Antibody Fv mutations against the staphylococcal antigen SsaA

Target, secretory antigen SsaA from Staphylococcus (possibly one domain of it): MKFKKLLSRLLLATGIMFAGTFTYQNIEHTHVSHAASYNYYNRGQCTWWAYQRRAQLGKPVSNRWGNAKNWYYNAQRSGYRTGHIPRRYAVMQSTAGYYGHVAVVERVYNNGSILVSEYNYNVPLGYGTRYLSRSAARSYNYIY

Starting antibody Fv, VH and VL, with residues numbered sequentially along each chain: VH: QVQLVQSGAEVKKPGASVKVSCKASGYNFTFYWIHWVRQAPGQGLEWMGEIFPLTGITNYNEKFKSRVTMTRDTSTSTVYMELSSLRSEDTAVYYCAREGNGQGFDLWGQGTTVTVSS VL: DIQMTQSPSSLSASVGDRVTITCRASQGIYDELAWYQQKPGKAPKLLIYSASKLHTGVPSRFSGSGSGTDFTFTISSLQPEDIATYYCQQLIRIPLTFGQGTKLEIK

A model of the two together, with the target as the first chain:
Amino acid sequence: MKFKKLLSRLLLATGIMFAGTFTYQNIEHTHVSHAASYNYYNRGQCTWWAYQRRAQLGKPVSNRWGNAKNWYYNAQRSGYRTGHIPRRYAVMQSTAGYYGHVAVVERVYNNGSILVSEYNYNVPLGYGTRYLSRSAARSYNYIY
Amino acid sequence: QVQLVQSGAEVKKPGASVKVSCKASGYNFTFYWIHWVRQAPGQGLEWMGEIFPLTGITNYNEKFKSRVTMTRDTSTSTVYMELSSLRSEDTAVYYCAREGNGQGFDLWGQGTTVTVSS
Amino acid sequence: DIQMTQSPSSLSASVGDRVTITCRASQGIYDELAWYQQKPGKAPKLLIYSASKLHTGVPSRFSGSGSGTDFTFTISSLQPEDIATYYCQQLIRIPLTFGQGTKLEIK
């Protein structure tokens, strides 16, 4: 626990930490409040980025949803609105591949195409972006 | 102190260009979209475009797309908006604004008055 | 593009009055709507985000409601310092768009 907590704090020292978003957005964490303050996903992973970005945007997600492929189901069980239509700042979730993948919808355009931000997709363990067509975007799951 | 501070007022002739700066301080500059909004005298707010400082990705209002360029310098936490081929109807106050937590423009620069006159 | 239409364009009211401003989107925007206050010669100030959530430090006499296409902004008891122009804005799709504004004056 101490090493895991220390590593999480060291990983959070990259300048993308959120000082003021924990108290109002962590409703589901009432019995584990301090654990919800830390990003327990591995830095460089898509789940780590989606957690960080959502917290930054005031739209927190759980630090306990495990592999990206399980996030849609776990979000539903946690009372999140979900669907298949992209919405600004939703988590875009895929079950493709062994672990699945998650990204954050940064922008939705009038033609239904989207811009997403993500880690570990085209840049190994690093930040990247993608533009997706309307049809491609509609093939994914979304956590609102 | 969390703030956006813009460059000073400009007077330009038709056909010239103007470059307005917007310096951010007190927050993590690279992870928040910065928008440019203008307001002609007695008129409403008009969205010109935006930039994501981390990547430099921009989206422009089609009305300005051929004349506007938005850039950033992450080392100085500054964004820039350049509007070329100025016309008298470009006379306005130009604002930068951060899109912050909770999905609004929660932080605005003080505005930069640009006057275009022959 | 999503057009945002405010009503009324202007109004006069007395201190203590309940003031209501409406904003209609040309297509559904869920709750992705913000309200701003702008006083003469000043930058706009965020009052309400996500249609109904009060921004930090904003007095509780300000409120917002609605979803989809129809939205309402309310001042429960008008104060002298509320003289301003009020704008709605959709944030769901690029390009972002503002309403044309509602100028509020005190009688």
């Amino acid at each position: 626990m101490k090493f895991k907590k220390l590593l999480s704090r060291l990983l959070l020292a990259t300048g993308i930490m959120f000082a003021g978003t924990f108290t109002y957005q962590n409703i589901e964490h009432t019995h584990v409040s301090h654990a919800a303050s830390y990003n327990y996903y591995n830095r460089g992973q898509c789940t780590w980025w989606a957690y960080q970005r959502r917290a930054q945007l005031g739209k927190p997600v759980s630090n306990r949803w495990g592999n990206a492929k399980n996030w849609y189901y776990n979000a539903q069980r946690s009372g999140y609105r979900t669907g298949h239509i992209p919405r600004r700042y939703a988590v875009m979730q895929s079950t493709a591949g062994y672990y699945g993948h998650v990204a954050v919808v940064e922008r939705v355009y009038n033609n239904g195409s989207i811009l997403v931000s993500e880690y570990n997709y085209n840049v190994p363990l690093g930040y990247g972006t993608r533009y997706l067509s309307r049809s491609a975007a509609r093939s994914y799951n979304y956590i609102y | 102190q969390v703030q956006l501070v813009q460059s000073g007022a400009e007077v330009k002739k038709p056909g010239a260009s103007v470059k307005v700066s917007c310096k951010a301080s007190g927050y993590n500059f690279t992870f928040y979209w910065i928008h440019w909004v203008r307001q002609a005298p007695g008129q409403g707010l008009e969205w010109m475009g935006e930039i994501f400082p981390l990547t430099g990705i921009t989206n422009y209002n089609e009305k300005f797309k051929s004349r506007v360029t938005m850039t950033r310098d992450t080392s100085t936490s500054t964004v820039y908006m350049e509007l070329s081929s100025l016309r008298s109807e470009d006379t306005a106050v130009y604002y930068c604004a951060r899109e912050g937590n909770g999905q609004g423009f929660d932080l605005w620069g003080q505005g930069t008055t640009v006057t275009v006159s022959s | 593009d999503i057009q945002m239409t405010q009503s009324p364009s202007s109004l006069s009211a007395s201190v203590g009055d309940r003031v209501t401003i409406t904003c209609r989107a040309s297509q559904g925007i869920y709750d992705e709507l913000a309200w701003y206050q702008q006083k003469p010669g000043k930058a706009p100030k965020l009052l309400i985000y996500s249609a109904s959530k009060l921004h930090t430090g904003v007095p509780s006499r300000f409120s917002g409601s609605g979803s989809g296409t129809d939205f309402t902004f309310t001042i429960s008891s008008l104060q002298p310092e509320d003289i301003a122009t009020y704008y709605c804005q959709q944030l769901i799709r690029i390009p972002l768009t503002f309403g044309q504004g509602t100028k509020l004056e005190i009688k």

The complexes described here, and the gains and losses assigned to them, are all computed; plausible as they may be, none has been measured.

1. The first candidate carries two mutations, heavy-chain Phe31Tyr in CDR-H1 and light-chain Leu91Val in CDR-L3. In the starting antibody, Phe31 packs against the target's Ile16, Trp49 and Gln56, and its backbone hydrogen-bonds to Arg53. Leu91 makes a backbone hydrogen bond to target Arg88. Together the mutations are predicted to be severely harmful, and the starting antibody remains the running best. The model no longer settles on a trustworthy placement of the antibody, so no new contacts can be read. Tyrosine adds a polar hydroxyl where phenylalanine sits in a partly greasy pocket, which may contribute, but the pair cannot be separated.

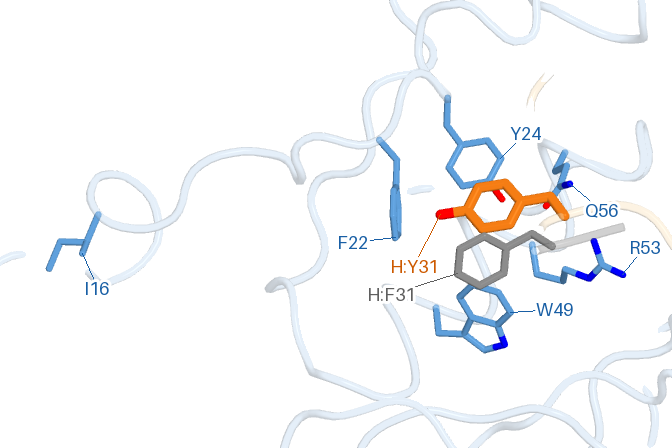
Heavy-chain Phe31Tyr near target residues Ile16, Trp49, Arg53 and Gln56, with the old side chain in gray, the new one in orange and the target in blue. Each close-up shows one of several predicted models, with close polar atoms joined by dashes; only those that persist from model to model count as bonds in the text.

2. This candidate combines heavy-chain Leu54Phe and Thr55Arg, neighbors in CDR-H2, with light-chain Leu91Tyr. Leu54 and Thr55 both pack on target Tyr127, while Leu91 offers its backbone hydrogen bond to Arg88. The set is expected to hurt binding badly, so the running best is unchanged. With no reliable pose to inspect, the damage cannot be assigned to one residue. One possible factor is bulk, since all three replacements are larger than the residues they displace.

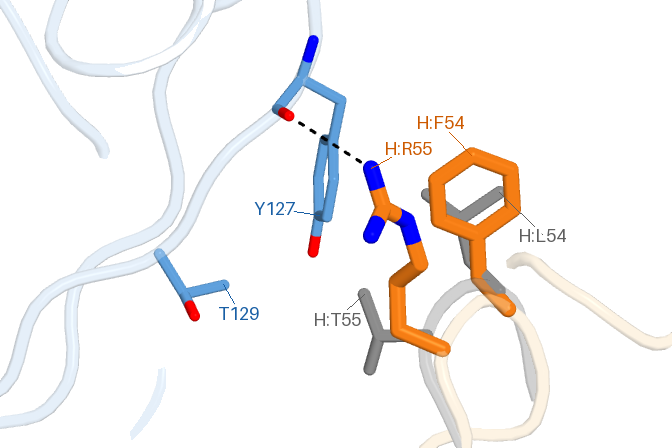
Heavy-chain Leu54Phe and Thr55Arg beside target residues Tyr127 and Thr129.

3. Here a single light-chain mutation, Arg93Val, is made in CDR-L3. Arg93 packs on target Val108, on a strand next to the arginine-rich part of the surface. The mutation is predicted to be helpful, and the candidate becomes the new running best. Val93 still packs on Val108. Elsewhere the model loses two hydrogen bonds, from heavy-chain Trp33 to Glu106 and between the backbones of heavy-chain Gly102 and Leu57, so the gain does not come from a longer list of contacts. A likely reason is that a small apolar side chain suits Val108 and removes a positive charge from a surface that already has several.

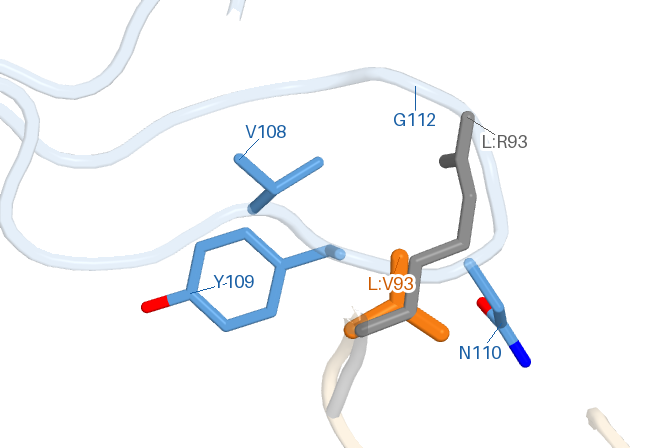
Light-chain Arg93Val against target residues Val108, Tyr109 and Asn110.

4. Two CDR-H1 mutations come next, heavy-chain Phe31Glu and Trp33Asp. In the running best, Phe31 packs on target Gln56, and Trp33 lies against Arg107 and Leu115. The change is predicted to destabilize the complex strongly, and the running best stays in place. The new acids have no dependable position in the model. Although acids can pair with target arginines, the likely cost here is the loss of two large aromatic surfaces; which loss matters more is unknown.

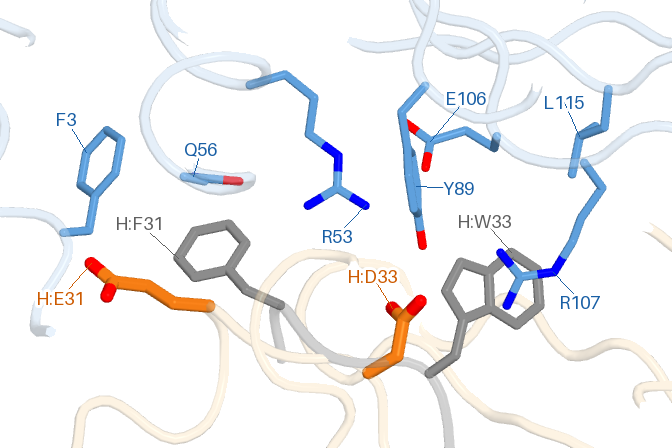
Heavy-chain Phe31Glu and Trp33Asp near target residues Arg53, Gln56, Glu106, Arg107 and Leu115.

5. In CDR-L3, light-chain Leu91Val is paired with Val93Leu. Leu91 makes its backbone hydrogen bond to target Arg88, and Val93 packs on Val108. This candidate is expected to fare far worse than the running best, which is kept. Yet the modelled contacts look healthy: Val91 keeps the backbone bond and also packs on Arg88, Leu93 reaches both Val108 and Tyr109, and heavy-chain Trp33 regains its hydrogen bond to Glu106. The contacts therefore do not explain the result.

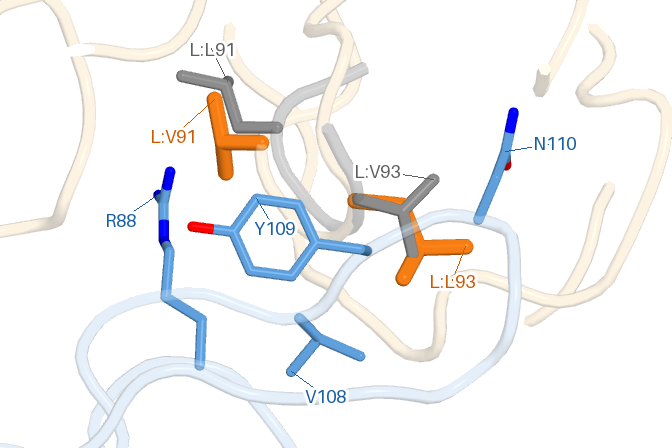
Light-chain Leu91Val and Val93Leu near target residues Arg88, Val108, Tyr109 and Asn110.

6. Three heavy-chain mutations are combined: Trp33Glu and His35Tyr in CDR-H1, and Thr55Trp in CDR-H2. Trp33 packs on target Arg107 and Leu115, His35 only grazes Arg107, and Thr55 rests on Tyr127. The trio is predicted to be severely harmful and is not carried forward. The antibody has no confidently modelled placement, so its new contacts are unknown. Replacing Trp33 with a charged residue gives up apolar surface beside Leu115, a plausible part of the problem, though the other two changes may share the blame.

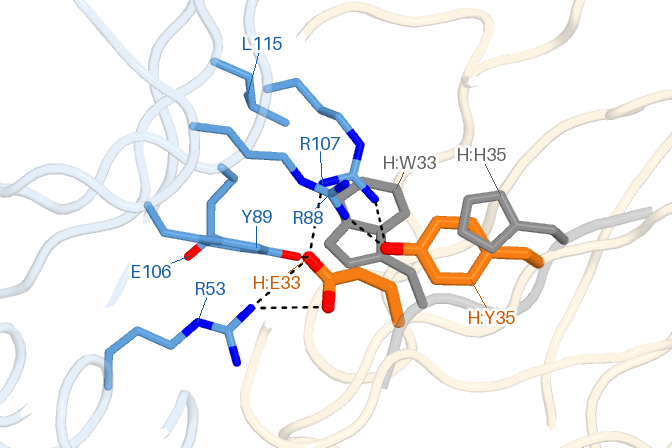
Heavy-chain Trp33Glu and His35Tyr near target residues Arg88, Glu106, Arg107 and Leu115.

7. One CDR-L1 mutation is tried alone, light-chain Glu32Asp. Glu32 forms salt bridges with two target arginines, Arg87 and Arg88. The mutation is predicted to be harmless, with no real difference either way, and the running best keeps its glutamate. Asp32 holds the salt bridge with Arg87 but not the one with Arg88. Aspartate has the same charge on a shorter side chain, which may explain both the bridge that survives and the one that goes.

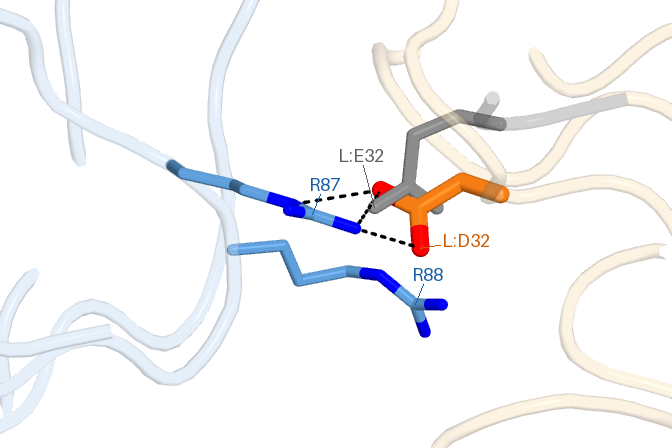
Light-chain Glu32Asp facing target residues Arg87 and Arg88.

8. This candidate joins heavy-chain Asn101Gly and Gly102Gln in CDR-H3 with light-chain Ile94Val in CDR-L3. Asn101 lightly touches target Gln56 and Leu57, and the backbone of Gly102 hydrogen-bonds to Arg88. Ile94 packs on Arg107 and Tyr109 and shares backbone hydrogen bonds with Val108 and Asn110. The set is predicted to stabilize the complex and becomes the new running best. The pose shifts. Gln102 now uses its side chain to hydrogen-bond to the backbone of Gly58, Val94 keeps all of the old contacts at its position, and heavy-chain Tyr32 and Trp33 gain hydrogen bonds to the Gln56 backbone and to Glu106. The added polar contacts probably help, but no single mutation can claim the gain.

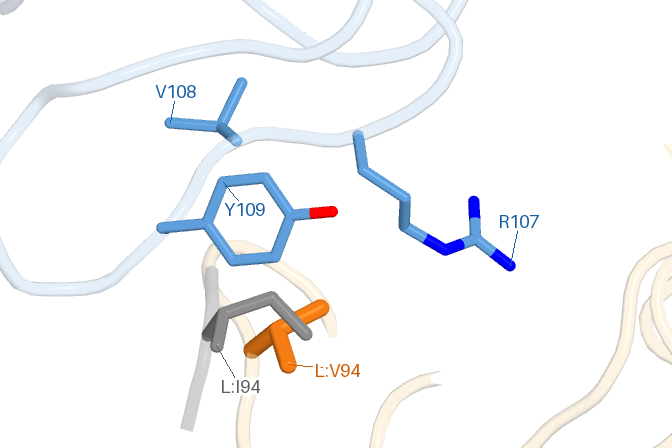
Light-chain Ile94Val against target residues Arg107, Val108 and Tyr109.

9. Two CDR-H2 mutations follow, heavy-chain Leu54Phe and Asn59Arg. Leu54 packs on target Tyr127, while Asn59 both packs on Tyr109 and hydrogen-bonds to it. The pair is expected to hurt binding severely, leaving the running best as it was. Phe54 still packs on Tyr127 and Arg59 on Tyr109, but the hydrogen bond to Tyr109 is gone, and light-chain Val94 loses its packing on Arg107. The lost hydrogen bond is a reasonable suspect, although the contribution of Phe54 cannot be ruled out.

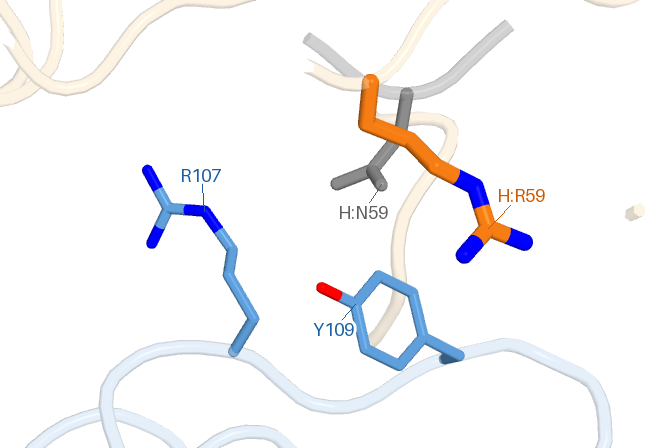
Heavy-chain Asn59Arg near target residues Arg107 and Tyr109.

10. The heavy chain takes three mutations: Tyr32Met in CDR-H1, with Glu50Asp and Thr55Pro in CDR-H2. The Tyr32 side chain hydrogen-bonds to the backbone of target Gln56, Glu50 packs on Arg107 and forms a salt bridge with it, and Thr55 packs on Tyr127. The combination is predicted to be harmful, so it is set aside. Met32 merely brushes Arg53, Asp50 keeps only the salt bridge, and Pro55 packs on Thr129 instead. Nearby, Phe31 trades Gln56 for Trp49 and Tyr127, Trp33 packs on Glu106, and Phe52 loses Arg53. Methionine cannot replace the tyrosine's hydroxyl, which may account for part of the loss.

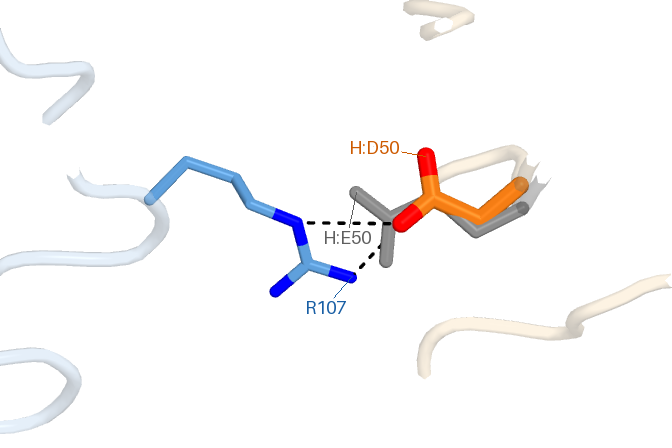
Heavy-chain Glu50Asp facing target residue Arg107.

11. One mutation is made in each third CDR, heavy-chain Gln103Tyr and light-chain Ile92Tyr. Neither old residue does much: Gln103 lightly meets target Arg88, and Ile92 lightly meets Val108. The pair is predicted to be helpful and becomes the new running best. Tyr92 now packs on Arg87, whereas Tyr103 makes only slight contact with Gly58. Around them, the backbone of heavy-chain Gly101 hydrogen-bonds to Arg88, and Gln102 gains a backbone-to-backbone bond with Leu57 and packing on Lys59. An aromatic ring often sits well against an arginine side chain, a likely advantage of Tyr92, but the two mutations are not tested apart.

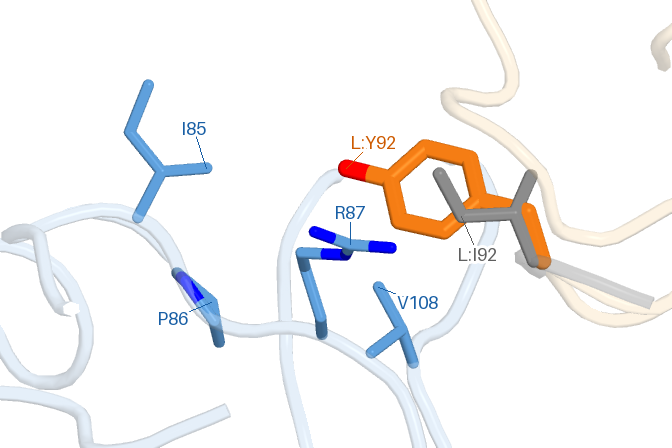
Light-chain Ile92Tyr near target residues Pro86, Arg87 and Val108, with the old binder laid onto the new pose.

12. Heavy-chain Tyr32Gln and Phe52Val are joined by light-chain Thr56Val in CDR-L2. Tyr32 hydrogen-bonds through its side chain to the Gln56 backbone, Phe52 packs on target Arg53, and Thr56 has no steady contact with the target. The candidate is expected to bind less well than the running best, which stands. None of the three new residues holds a steady target contact. Phe31 gains packing on Trp49, but light-chain Tyr92 loses Arg87. The smaller side chains at 32 and 52 probably leave contacts unfilled, with their shares unresolved.

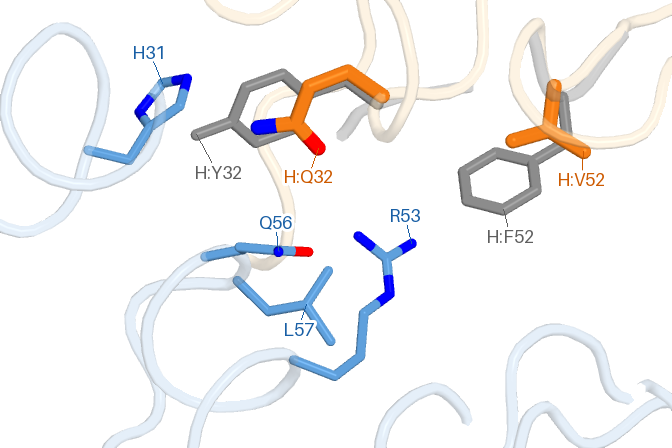
Heavy-chain Tyr32Gln and Phe52Val near target residues Arg53, Gln56 and Leu57, with the old binder laid onto the new pose.

13. Three light-chain mutations are made together: His55Val in CDR-L2, and Tyr92Phe and Val94Trp in CDR-L3. His55 has no steady target contact, Tyr92 packs on target Arg87, and Val94 packs on Arg107 and Tyr109 while its backbone bonds with Val108 and Asn110. The set is predicted to destabilize the complex, and the running best is retained. Phe92 only skims Arg87 and Val108. Trp94 keeps the backbone bonds and Tyr109 but loses Arg107. Tryptophan's size may be a poor match for a place where valine fits, though Phe92 could also contribute.

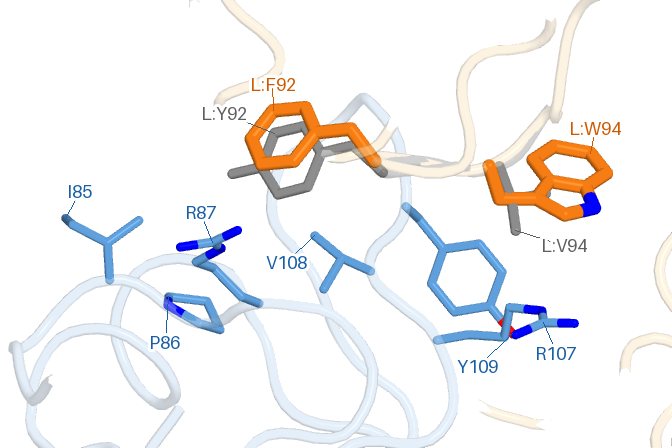
Light-chain Tyr92Phe and Val94Trp near target residues Arg87, Arg107, Val108 and Tyr109.

14. A lone CDR-H2 mutation, heavy-chain Thr55Ile, replaces a residue that packs on target Tyr127. It is predicted to be harmless, with binding about the same, and the running best keeps Thr55. Ile55 also packs on Tyr127, and heavy-chain Gln102 and Tyr103 pick up packing on Gly58. The two side chains are similar in shape, so either can probably cover the tyrosine.

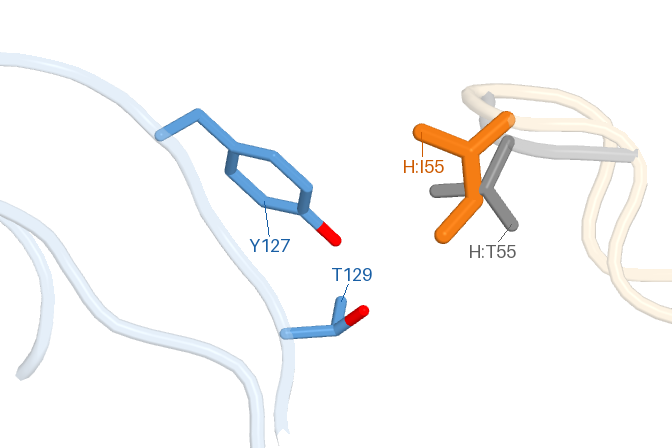
Heavy-chain Thr55Ile beside target residues Tyr127 and Thr129.

15. In CDR-H3, heavy-chain Glu99Gln is tested by itself. Glu99 forms salt bridges with target Arg88 and Arg107, and also hydrogen-bonds to Tyr89 and packs on it. The mutation is predicted to be severely harmful, so Glu99 stays in the running best. Gln99 retains only a hydrogen bond to Arg107. The hydrogen bonds from Trp33 to Glu106 and from the Gly101 backbone to Arg88 disappear as well. Glutamine is nearly the same size as glutamate but carries no charge, which points to the negative charge as the feature that matters.

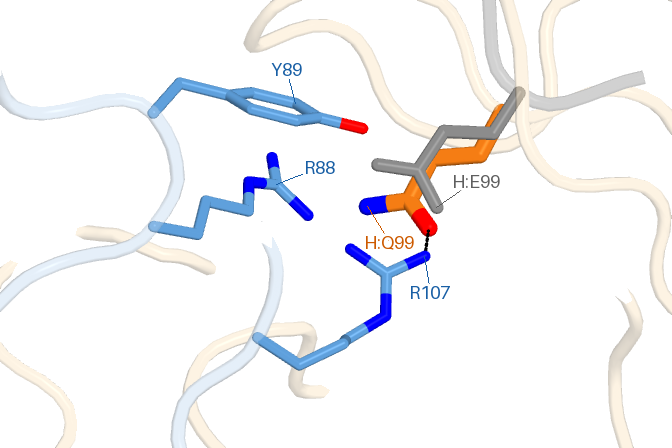
Heavy-chain Glu99Gln near target residues Arg88, Tyr89 and Arg107.

16. Heavy-chain Glu99Tyr is combined with light-chain Val93Phe. Glu99 has the two salt bridges and the Tyr89 contacts just described, and Val93 packs on target Val108, Tyr109 and Asn110. This candidate is expected to do far worse than the running best, which again holds. No dependable pose emerges, so neither aromatic residue can be given contacts. Tyrosine cannot supply the negative charge that faces the two arginines, a likely cause, while any effect of Phe93 stays hidden.

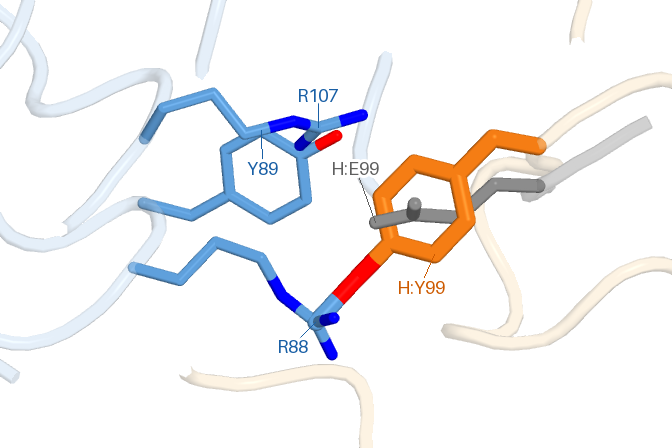
Heavy-chain Glu99Tyr near target residues Arg88, Tyr89 and Arg107.

The overall best is therefore the candidate from paragraph 11. It carries heavy-chain Asn101Gly, Gly102Gln and Gln103Tyr with light-chain Ile92Tyr, Arg93Val and Ile94Val, and is predicted to bind far better than the starting antibody.

Final antibody Fv, VH and VL: VH: QVQLVQSGAEVKKPGASVKVSCKASGYNFTFYWIHWVRQAPGQGLEWMGEIFPLTGITNYNEKFKSRVTMTRDTSTSTVYMELSSLRSEDTAVYYCAREGGQYGFDLWGQGTTVTVSS VL: DIQMTQSPSSLSASVGDRVTITCRASQGIYDELAWYQQKPGKAPKLLIYSASKLHTGVPSRFSGSGSGTDFTFTISSLQPEDIATYYCQQLYVVPLTFGQGTKLEIK

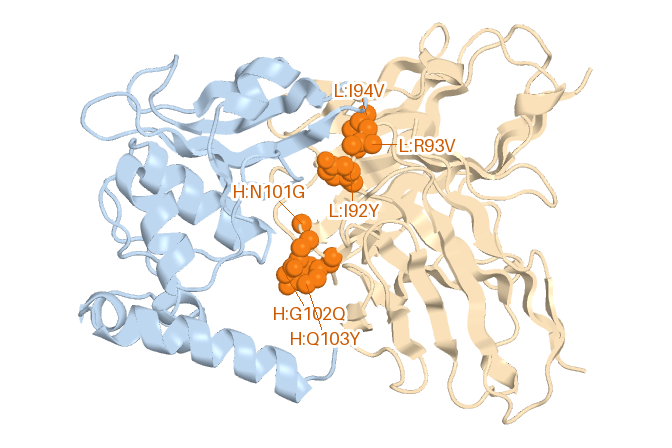
The whole final complex, with the target in pale blue, the antibody in pale orange and the side chains that differ from the start as orange spheres.

What this target wants from a binder

The predictions favor negative charge facing the target's arginines. Heavy-chain Glu99, opposite Arg88 and Arg107, is the clearest case: losing its charge alone is severely harmful. Glu50 also pairs with Arg107, and light-chain Asp31 and Glu32 pair with Arg87, with Glu32 reaching Arg88 too. Aspartate is tolerated at light-chain 32; at heavy-chain 50 it appears only in a losing group.

Large aromatics suit CDR-H1 and the start of CDR-H2. Phe31, Trp33 and Phe52 are best kept, as is Tyr32 with its hydrogen bond to the Gln56 backbone, although every replacement there was tested in company. Leu54 and Asn59 deserve the same caution. Position 55 accepts threonine or isoleucine against Tyr127.

In CDR-L3, a small apolar residue is favored at 93, where valine helps on its own. Valine at 94 and tyrosine at 92 belong to successful groups, as do Gly101, Gln102 and Tyr103 in CDR-H3. Leu91 is safest left alone, since its replacements appear only in failing combinations.

What to avoid, on these predictions, is removing the charge at heavy-chain 99, placing acids at 31 or 33, and, more tentatively, adding bulk at light-chain 93 or 94. Good-looking contacts are no guarantee either, as the fifth candidate shows.